# Shaping an antibody against ribonuclease P protein component 1

Picture a lysine on a loop, met by both chains of an antibody. It belongs to our target, ribonuclease P protein component 1 from a Candidatus Woesearchaeota archaeon.

Target sequence: MEKNVDILRGEFIGKQVKALNKGTEGKIIDESKNSFLIRTKNNMKKRLLKQNALFELKLKSGNALIDGNSILMKPEDRIKIRKPAQRVPKI

Starting antibody Fv: VH: QVQLQQSGAELARPGASVKLSCKASGYTITDRLTQWLKQRPGQGLEWIGAIYSSVGYIKFTQKFKDKATLTADKSSTTAYMQLSSLASEDSAVYYCARDGDGDVNMAYWGQGTTLTVSS VL: QAVVTQESALTTSPGETVTLTCRSSTGAVAESNGANWVQEKPDHLFTGLIGGTSNRAPGVPARFSGSLIGDKAALIITGAQTEDEAIYFCALWDNLQWVFGGGTKLTVL

Modelled complex:
């Protein structure tokens, strides 16, 4: 898997995502501070809120899990992360 | 057809450990999020935690983080939950569950394993 | 931690519409809580019915539907049948955990 920092600094638009807390999935077509806008396989647009969500992001290198709370920021701020990304917390 | 087959009933003494199993058929268990739940009589269901082994994800609630250990084995396609330092409050039926297609997060359930801890 | 509350018991009759509700102690239930509804029949037979608030699992009869009503998640059984007599649990996603309600025992007489 890619390092979490590399994943969090990457472009999410165009990536396949699944919100594991809801099961909703699709291709990310837009991102805001608080949400993704996705297109489902049926070409429907849905908004996935980032807060308290667990996302599975599908990458060529393997799937990654992203804690939505760690990306509650504008896309332009997310790509500037210089510290290691917050890992999905163990419970 | 997705099925989760859980191990048989367990009797244990206080202070012992037990390892419960959840064997998947119709899919590879390490490729999905497997959730574990506890049901005591009259207490409803409690979510213990989840494992998604192929992406390195293991999560517990605070209550179970020192009680439960979750693992999974790809070759046998079996998930395991070990419960340690058993006490009477650990007597319950334990379930594994898996997501279905779409938004149904606990679509398929194992039949449950009854654990009895006798003092 | 959130406390999820359901009616402890409801009674209905065949053919009637019954609504089961699911409330969160932390505020109004939203789509982000991804409400799931699970049916328990005798001998610990659990089946997932609804997820993501309103999405029916494959094979689940169309009489089962889910929605948000007011500040609660709801499971609606339109035209209840005798085989619908069961315990129904809701689960809400909160703080990266599933939190279950106490379950509603539905009796169909």
């Amino acid at each position: 898997m890619e390092k979490n920092v590399d994943i969090l600094r990457g472009e999410f638009i165009g990536k396949q995502v699944k919100a594991l807390n809801k099961g909703t999935e699709g291709k990310i077509i837009d991102e805001s501070k608080n949400s993704f806008l996705i297109r489902t396989k049926n070409n429907m647009k849905k908004r996935l809120l980032k807060q308290n969500a667990l996302f599975e992001l599908k990458l060529k290198s393997g799937n990654a899990l992203i804690d939505g709370n760690s990306i509650l920021m504008k896309p332009e701020d997310r790509i500037k992360i210089r510290k290691p990304a917050q890992r999905v917390p163990k419970i | 057809q997705v099925q989760l087959q859980q191990s048989g009933a367990e009797l244990a003494r206080p202070g012992a450990s037990v390892k419960l199993s959840c064997k998947a058929s119709g899919y590879t268990i390490t490729d999905r999020l497997t959730q574990w739940l506890k049901q005591r009589p009259g207490q409803g269901l409690e979510w213990i935690g989840a494992i998604y082994s192929s992406v390195g994800y293991i999560k517990f609630t605070q209550k179970f983080k020192d009680k439960a250990t979750l693992t999974a084995d790809k070759s046998s396609t079996t998930a395991y939950m070990q419960l340690s330092s058993l006490a009477s409050e650990d007597s319950a039926v334990y379930y594994c569950a898996r997501d279905g297609d779409g938004d149904v997060n606990m679509a398929y359930w194992g039949q449950g394993t009854t654990l009895t801890v006798s003092s | 931690q959130a406390v999820v509350t359901q009616e402890s018991a409801l009674t209905t009759s065949p053919g009637e519409t019954v609504t089961l509700t699911c409330r969160s102690s932390t505020g109004a239930v939203a789509e982000s809580n991804g409400a799931n509804w699970v049916q328990e029949k005798p001998d610990h037979l659990f089946t997932g019915l609804i997820g993501g608030t309103s999405n029916r699992a494959p094979g689940v009869p169309a009489r089962f539907s889910g929605s948000l009503i007011g500040d609660k998640a709801a499971l609606i059984i339109t035209g209840a049948q005798t085989e619908d007599e069961a315990i129904y649990f809701c689960a809400l996603w909160d703080n990266l955990q599933w939190v279950f309600g106490g379950g509603t025992k539905l009796t169909v007489l």

Every structure and binding change here is a computer's prediction rather than an observation. Numbering is sequential along each chain. Our lysine, target Lys22, begins salt-bridged to light-chain Glu31. We compare each variant with the working design, the best so far.

## Heavy-chain p.Val55Ala/p.Ile58Thr/p.Asp103Glu

In CDR-H2, Val55 rests against target Asn63 and Leu65, while Ile58 grazes Lys90. In CDR-H3, Asp103 contacts target Lys22 and hydrogen-bonds to Thr24. Predicted affinity is lower, and no reliable pose emerges. Lost hydrophobic surface may contribute, but the three substitutions cannot be separated.

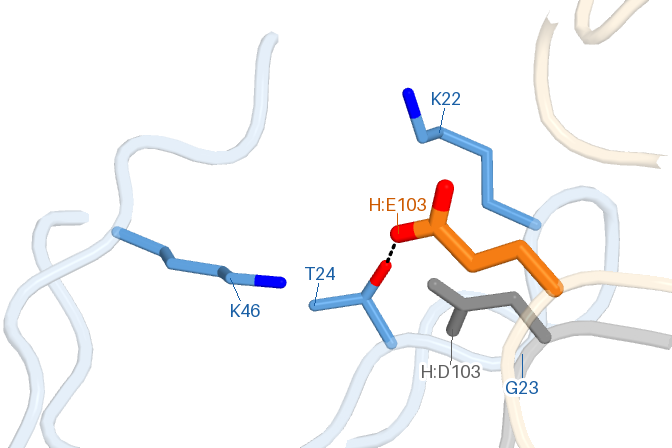
Heavy-chain p.Asp103Glu near target Lys22 and Thr24, with the old side chain gray, the new orange and target residues blue. Dashes in these pictures mark polar contacts in a single prediction; a bond that most other predictions lack is treated as absent in the text.

## Heavy-chain p.Asp103Ser

Now that aspartate changes alone, putting its Thr24 hydrogen bonds at stake. Predicted binding is stronger, giving us a new working design. Serine merely brushes target Lys22 and Gly23. Perhaps stripping water from the carboxylate costs more than its bonds repay.

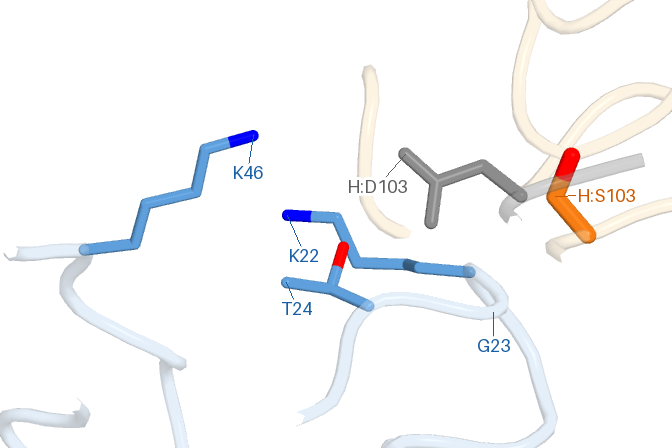
Heavy-chain p.Asp103Ser beside target Lys22, Gly23 and Thr24.

## Heavy-chain p.Tyr52Val / light-chain p.Leu96Arg

Tyr52 hydrogen-bonds to target Glu56 and lies against Leu65. Leu96, in CDR-L3, skims target Asn52, Ala53 and Asp67. The pair is predicted to diminish binding sharply, leaving no trustworthy pose. Valine lacks tyrosine's reach and hydroxyl, though arginine may share the blame.

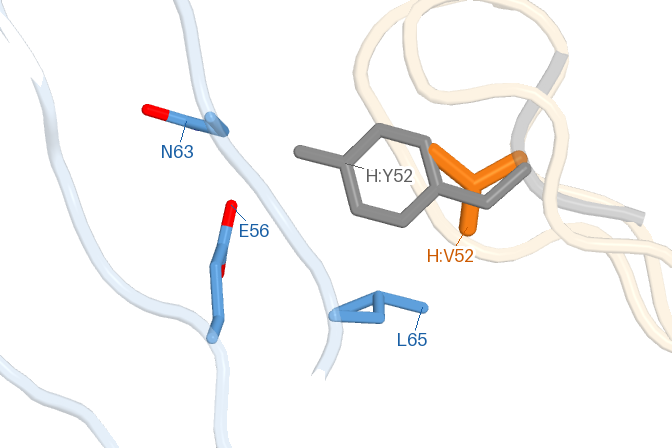
Heavy-chain p.Tyr52Val, overlaid on the earlier pose, with target Glu56, Asn63 and Leu65.

## Heavy-chain p.Tyr57Arg / light-chain p.Leu96Asn

Tyr57 covers target Leu54 and Leu65, and Leu96 has the same glancing contacts. This variant is far inferior by the score, with no dependable placement. Both substitutions add polarity, and the target's leucines plausibly prefer a ring to a charge.

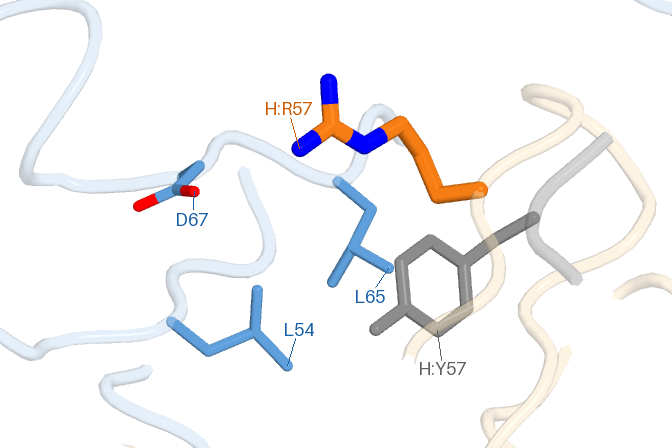
Heavy-chain p.Tyr57Arg near target Leu54, Leu65 and Asp67.

## Heavy-chain p.Val104Pro

This CDR-H3 valine has no lasting contact with the target. Predicted affinity is higher with proline, so we keep it. Proline makes no lasting contact here either; it may help by stiffening the loop.

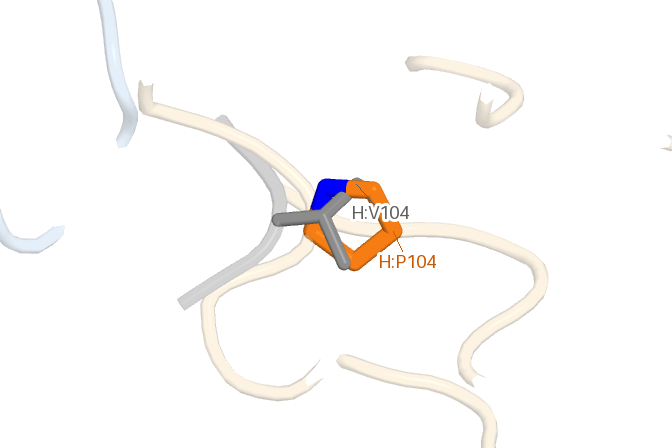
Heavy-chain p.Val104Pro, with no target residue close enough to draw.

## Heavy-chain p.Ile58Lys / light-chain p.Gly52Leu/p.Asn55Tyr

Ile58 now sits clear of the target, while Gly52 and Asn55 in CDR-L2 graze target Lys22. Predicted binding is much weaker, and the pose is uncertain. Added bulk around the lysine is one possible cause.

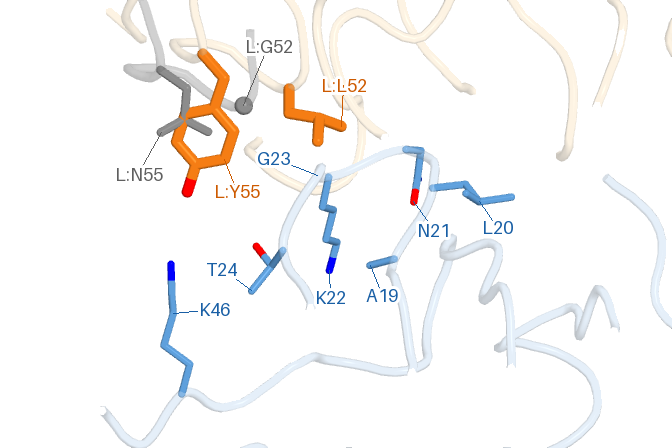
Light-chain p.Gly52Leu/p.Asn55Tyr near target Asn21, Lys22 and Gly23.

## Heavy-chain p.Tyr52Asn

Here only the tyrosine contacting target Glu56 and Leu65 changes. Predicted affinity is far lower, with no convincing pose. Asparagine can donate hydrogen bonds, but is probably too short to replace both the bond and the ring's packing.

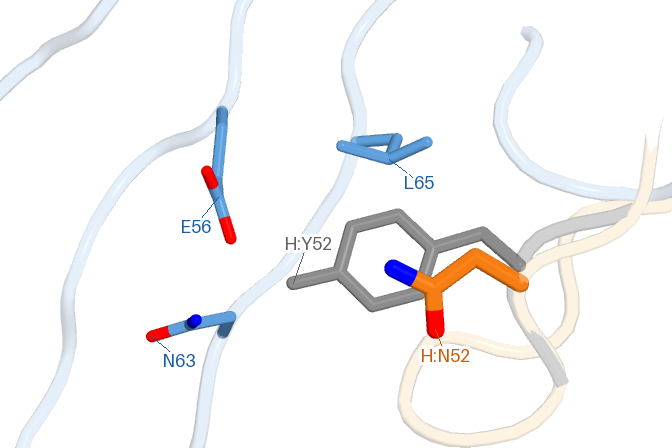
Heavy-chain p.Tyr52Asn, overlaid on the earlier pose, with target Glu56 and Leu65.

## Heavy-chain p.Gly56Pro / light-chain p.Leu96Pro

Gly56 holds no steady contact, whereas Leu96 now leans on target Asp67. The variant is inferior by the score. The antibody docks differently, with Pro56 grazing target Asn21 and Pro96 out of contact. Either proline could distort its loop.

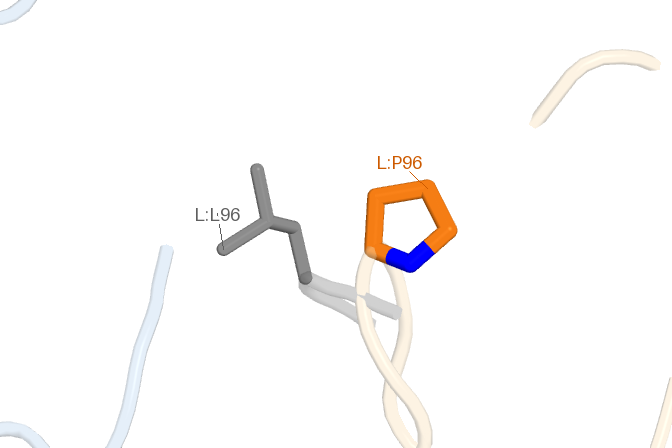
Light-chain p.Leu96Pro, with the old binder overlaid on the new pose and no target residue within drawing range.

## Light-chain p.Leu96Lys

The leucine against target Asp67 becomes lysine, with nothing else altered. This is predicted to diminish binding greatly, and no clear pose forms. A nearby acid does not guarantee a useful salt bridge; leucine's shape and hydrophobicity may matter more.

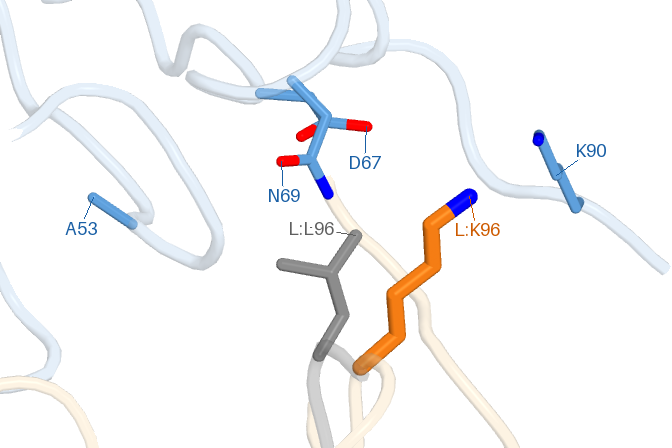
Light-chain p.Leu96Lys, overlaid on the earlier pose, near target Ala53, Asp67 and Lys90.

## Light-chain p.Gly52Glu

The glycine skimming target Lys22 gains an acidic side chain. Predicted binding is far weaker, without a reliable pose. Taken with the earlier leucine variant, this suggests little room here, or a backbone shape that needs glycine.

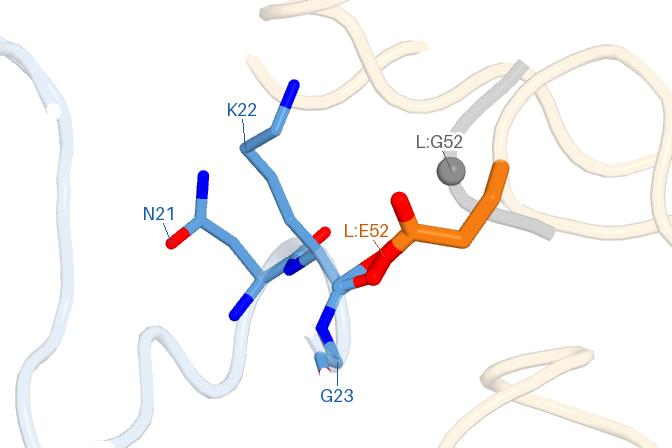
Light-chain p.Gly52Glu beside target Asn21, Lys22 and Gly23.

## Heavy-chain p.Asn105Ser / light-chain p.Asn95Lys

Asn105 hydrogen-bonds to the backbone of target Leu20, and the backbone of Asn95 bonds to target Asn52. The pair is superior by the score and joins the working design.

Both bonds survive. Target Lys18 gains a salt bridge to heavy-chain Asp99 and a bond to the Gly100 backbone, although it also nears the like-charged heavy-chain Arg32. CDR-H3 may be settling better, but we cannot credit either substitution alone.

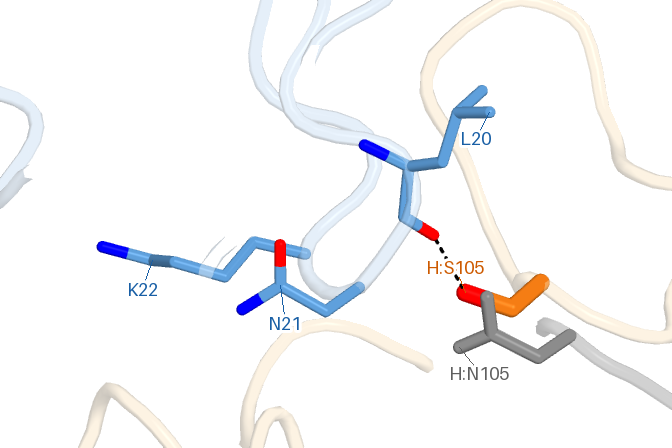
Heavy-chain p.Asn105Ser near target Leu20, Asn21 and Lys22.

## Heavy-chain p.Tyr52Ser / light-chain p.Gly51Ala

Tyr52 now bonds to target Asn63 as well as Glu56, and still packs against Leu65. Gly51, in the framework, brushes target Lys22. Predicted affinity is much lower, and the placement is unresolved. Serine probably holds its hydroxyl too far back, and alanine may add crowding.

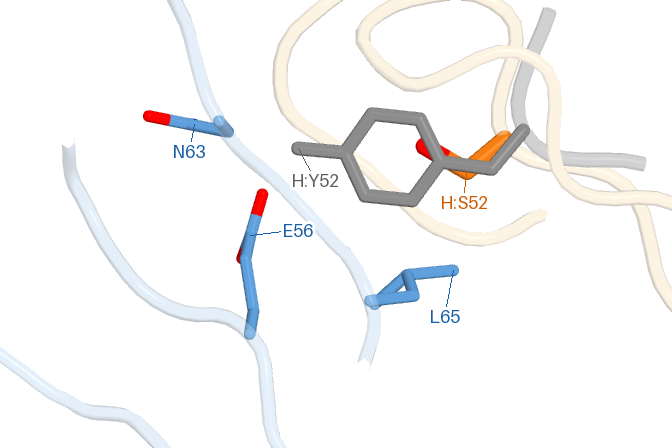
Heavy-chain p.Tyr52Ser with target Glu56, Asn63 and Leu65.

## Heavy-chain p.Val55Gln/p.Asp99Ile / light-chain p.Gly34Asp

Val55 lies against target Asn63 and Leu65, Asp99 salt-bridges Lys18, and Gly34 in CDR-L1 skims Asn21 and Lys22. Together the substitutions are predicted to boost binding, and we carry all three forward.

The pose shifts. Gln55 keeps valine's packing and hydrogen-bonds to target Glu56. Asp34 bonds to target Asn21 and salt-bridges Lys22, while Ile99 only grazes that loop. Heavy-chain Leu33 and Tyr52 now meet target Leu20, and Gly102 pairs backbones with target Gly23. These gains apparently outweigh losing the Lys18 bridge and the hydrogen bonds to target Lys18, Leu20 and Asn63, though no substitution is isolated.

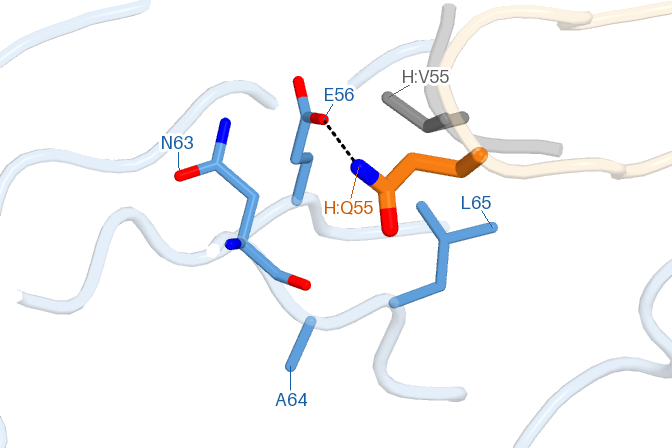
Heavy-chain p.Val55Gln, with the old binder overlaid on the new pose, near target Glu56, Asn63 and Leu65.

## Heavy-chain p.Thr34Ile / light-chain p.Gln97Ile

Neither original residue touches the target consistently. Predicted affinity is essentially unchanged, so the working design stands. Neither isoleucine engages the target, which likely explains the indifference.

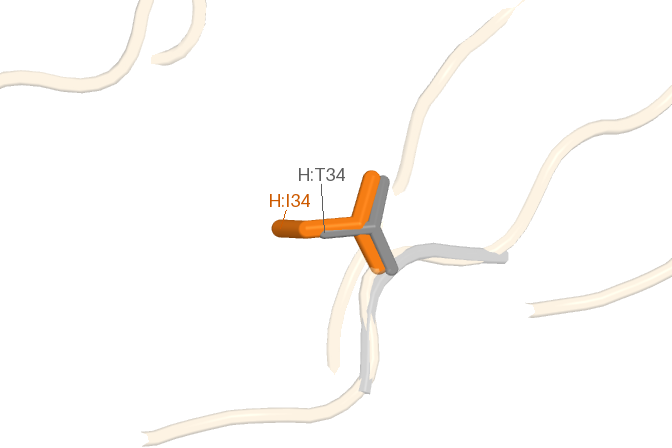
Heavy-chain p.Thr34Ile, with no target residue near enough to show.

## Heavy-chain p.Gly56Ile/p.Ser103Leu

Gly56 now brushes target Lys90 and Ile91, and Ser103 brushes Lys22 and Gly23. Predicted binding is weaker. Ile56 finds no steady partner and Leu103 only grazes Lys22, so the bulk adds little packing and may strain the loops.

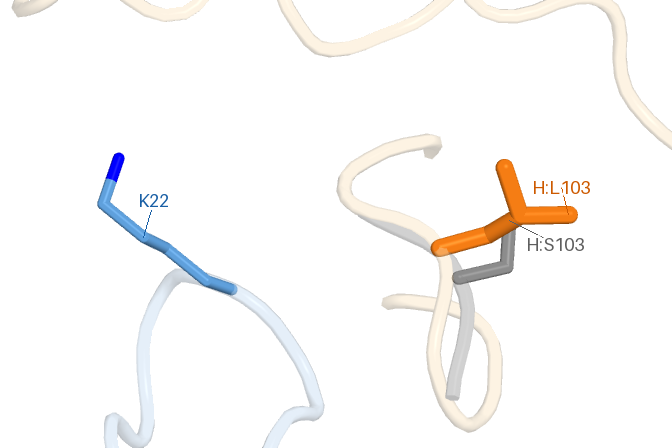
Heavy-chain p.Ser103Leu beside target Lys22.

## Heavy-chain p.Asp31Ser/p.Tyr52Asn / light-chain p.Asp34Asn

Asp31 skims target Lys18, Tyr52 contacts Leu20, Glu56 and Leu65, and Asp34 holds Asn21 and Lys22. By the score this variant is far inferior, and it has no credible pose. The tyrosine substitution was already costly alone, so we cannot tell what neutralizing either aspartate does.

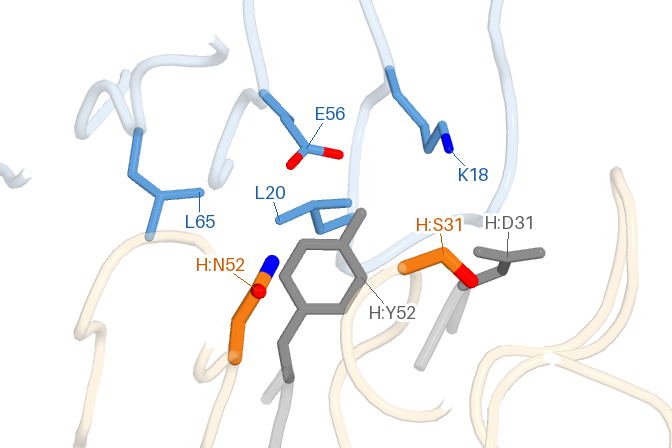
Heavy-chain p.Asp31Ser/p.Tyr52Asn with target Lys18, Leu20, Glu56 and Leu65.

## Light-chain p.Ser32Ala/p.Ala57Gly

Ser32 rests on target Gln51 and bonds through its backbone to Asn52; Ala57 makes no steady contact. Predicted affinity is lower.

Ala32 keeps the packing but loses the bond, and Gly57 stays out of contact. CDR-H3 gains contacts around target Asn21 and Lys22. However, light-chain Asp34 releases Asn21, heavy-chain Tyr52 leaves Leu65, and heavy-chain Pro104 gives up its recently acquired packing on Lys22. The rearrangement seems a poor trade.

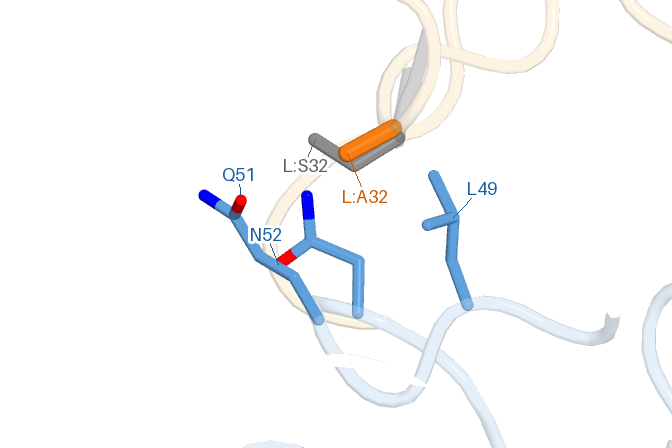
Light-chain p.Ser32Ala near target Leu49, Gln51 and Asn52.

## Heavy-chain p.Tyr52Leu/p.Ser103His / light-chain p.Leu96Asp

Tyr52 spans target Leu20, Glu56 and Leu65. Ser103 grazes Lys22 and Gly23, and Leu96 grazes several target residues, including Asp67. Predicted binding is much weaker, with no settled pose. Leucine cannot hydrogen-bond to Glu56, and aspartate may repel Asp67, but their shares are unknown.

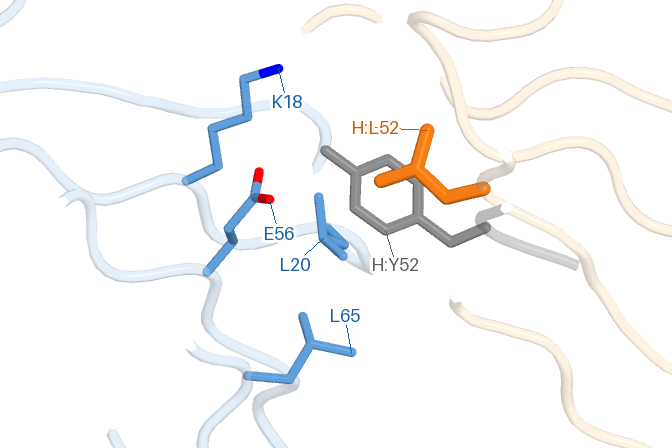
Heavy-chain p.Tyr52Leu, overlaid on the earlier pose, with target Leu20, Glu56 and Leu65.

## What this target wants

The best design carries heavy-chain p.Val55Gln/p.Asp99Ile/p.Asp103Ser/p.Val104Pro/p.Asn105Ser and light-chain p.Gly34Asp/p.Asn95Lys. Its predicted binding is far stronger than at the start, with moderate confidence in the interface.

Final sequence: VH: QVQLQQSGAELARPGASVKLSCKASGYTITDRLTQWLKQRPGQGLEWIGAIYSSQGYIKFTQKFKDKATLTADKSSTTAYMQLSSLASEDSAVYYCARIGDGSPSMAYWGQGTTLTVSS VL: QAVVTQESALTTSPGETVTLTCRSSTGAVAESNDANWVQEKPDHLFTGLIGGTSNRAPGVPARFSGSLIGDKAALIITGAQTEDEAIYFCALWDKLQWVFGGGTKLTVL

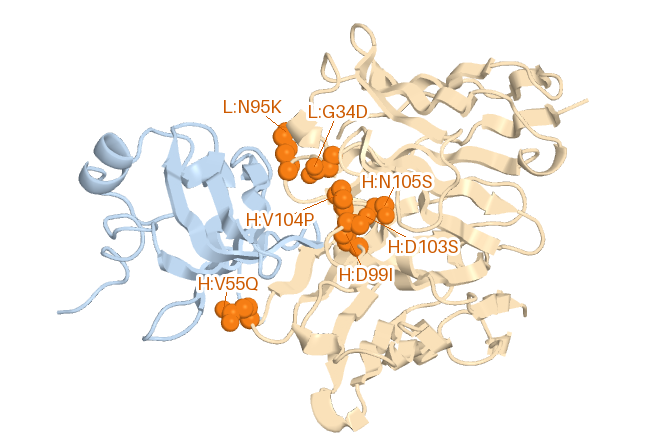
The final complex, with the target pale blue, the binder pale orange and the changed side chains as orange spheres.

Over target Leu20, Leu54 and Leu65, the predictions favor hydrophobic cover from heavy-chain Leu33, Tyr52 and Tyr57. Target Glu56 takes hydrogen bonds from heavy-chain Tyr52 and Gln55, and every variant replacing Tyr52 fares far worse.

Around target Lys22, the favored arrangement has an acid at light-chain 34, a small neutral residue at heavy-chain 103 and proline at heavy-chain 104. Light-chain Ser32, Trp93 and Asp94 supply hydrogen bonds to target Asn52, with the tryptophan also covering Asn21.

The predictions discourage trading light-chain Leu96 or Gly52 for a charged residue, even with an opposite charge nearby. More tentatively, they argue against bulk at heavy-chain 56 and 103. At this site, a charge seems to help only where there is room and the right geometry for it.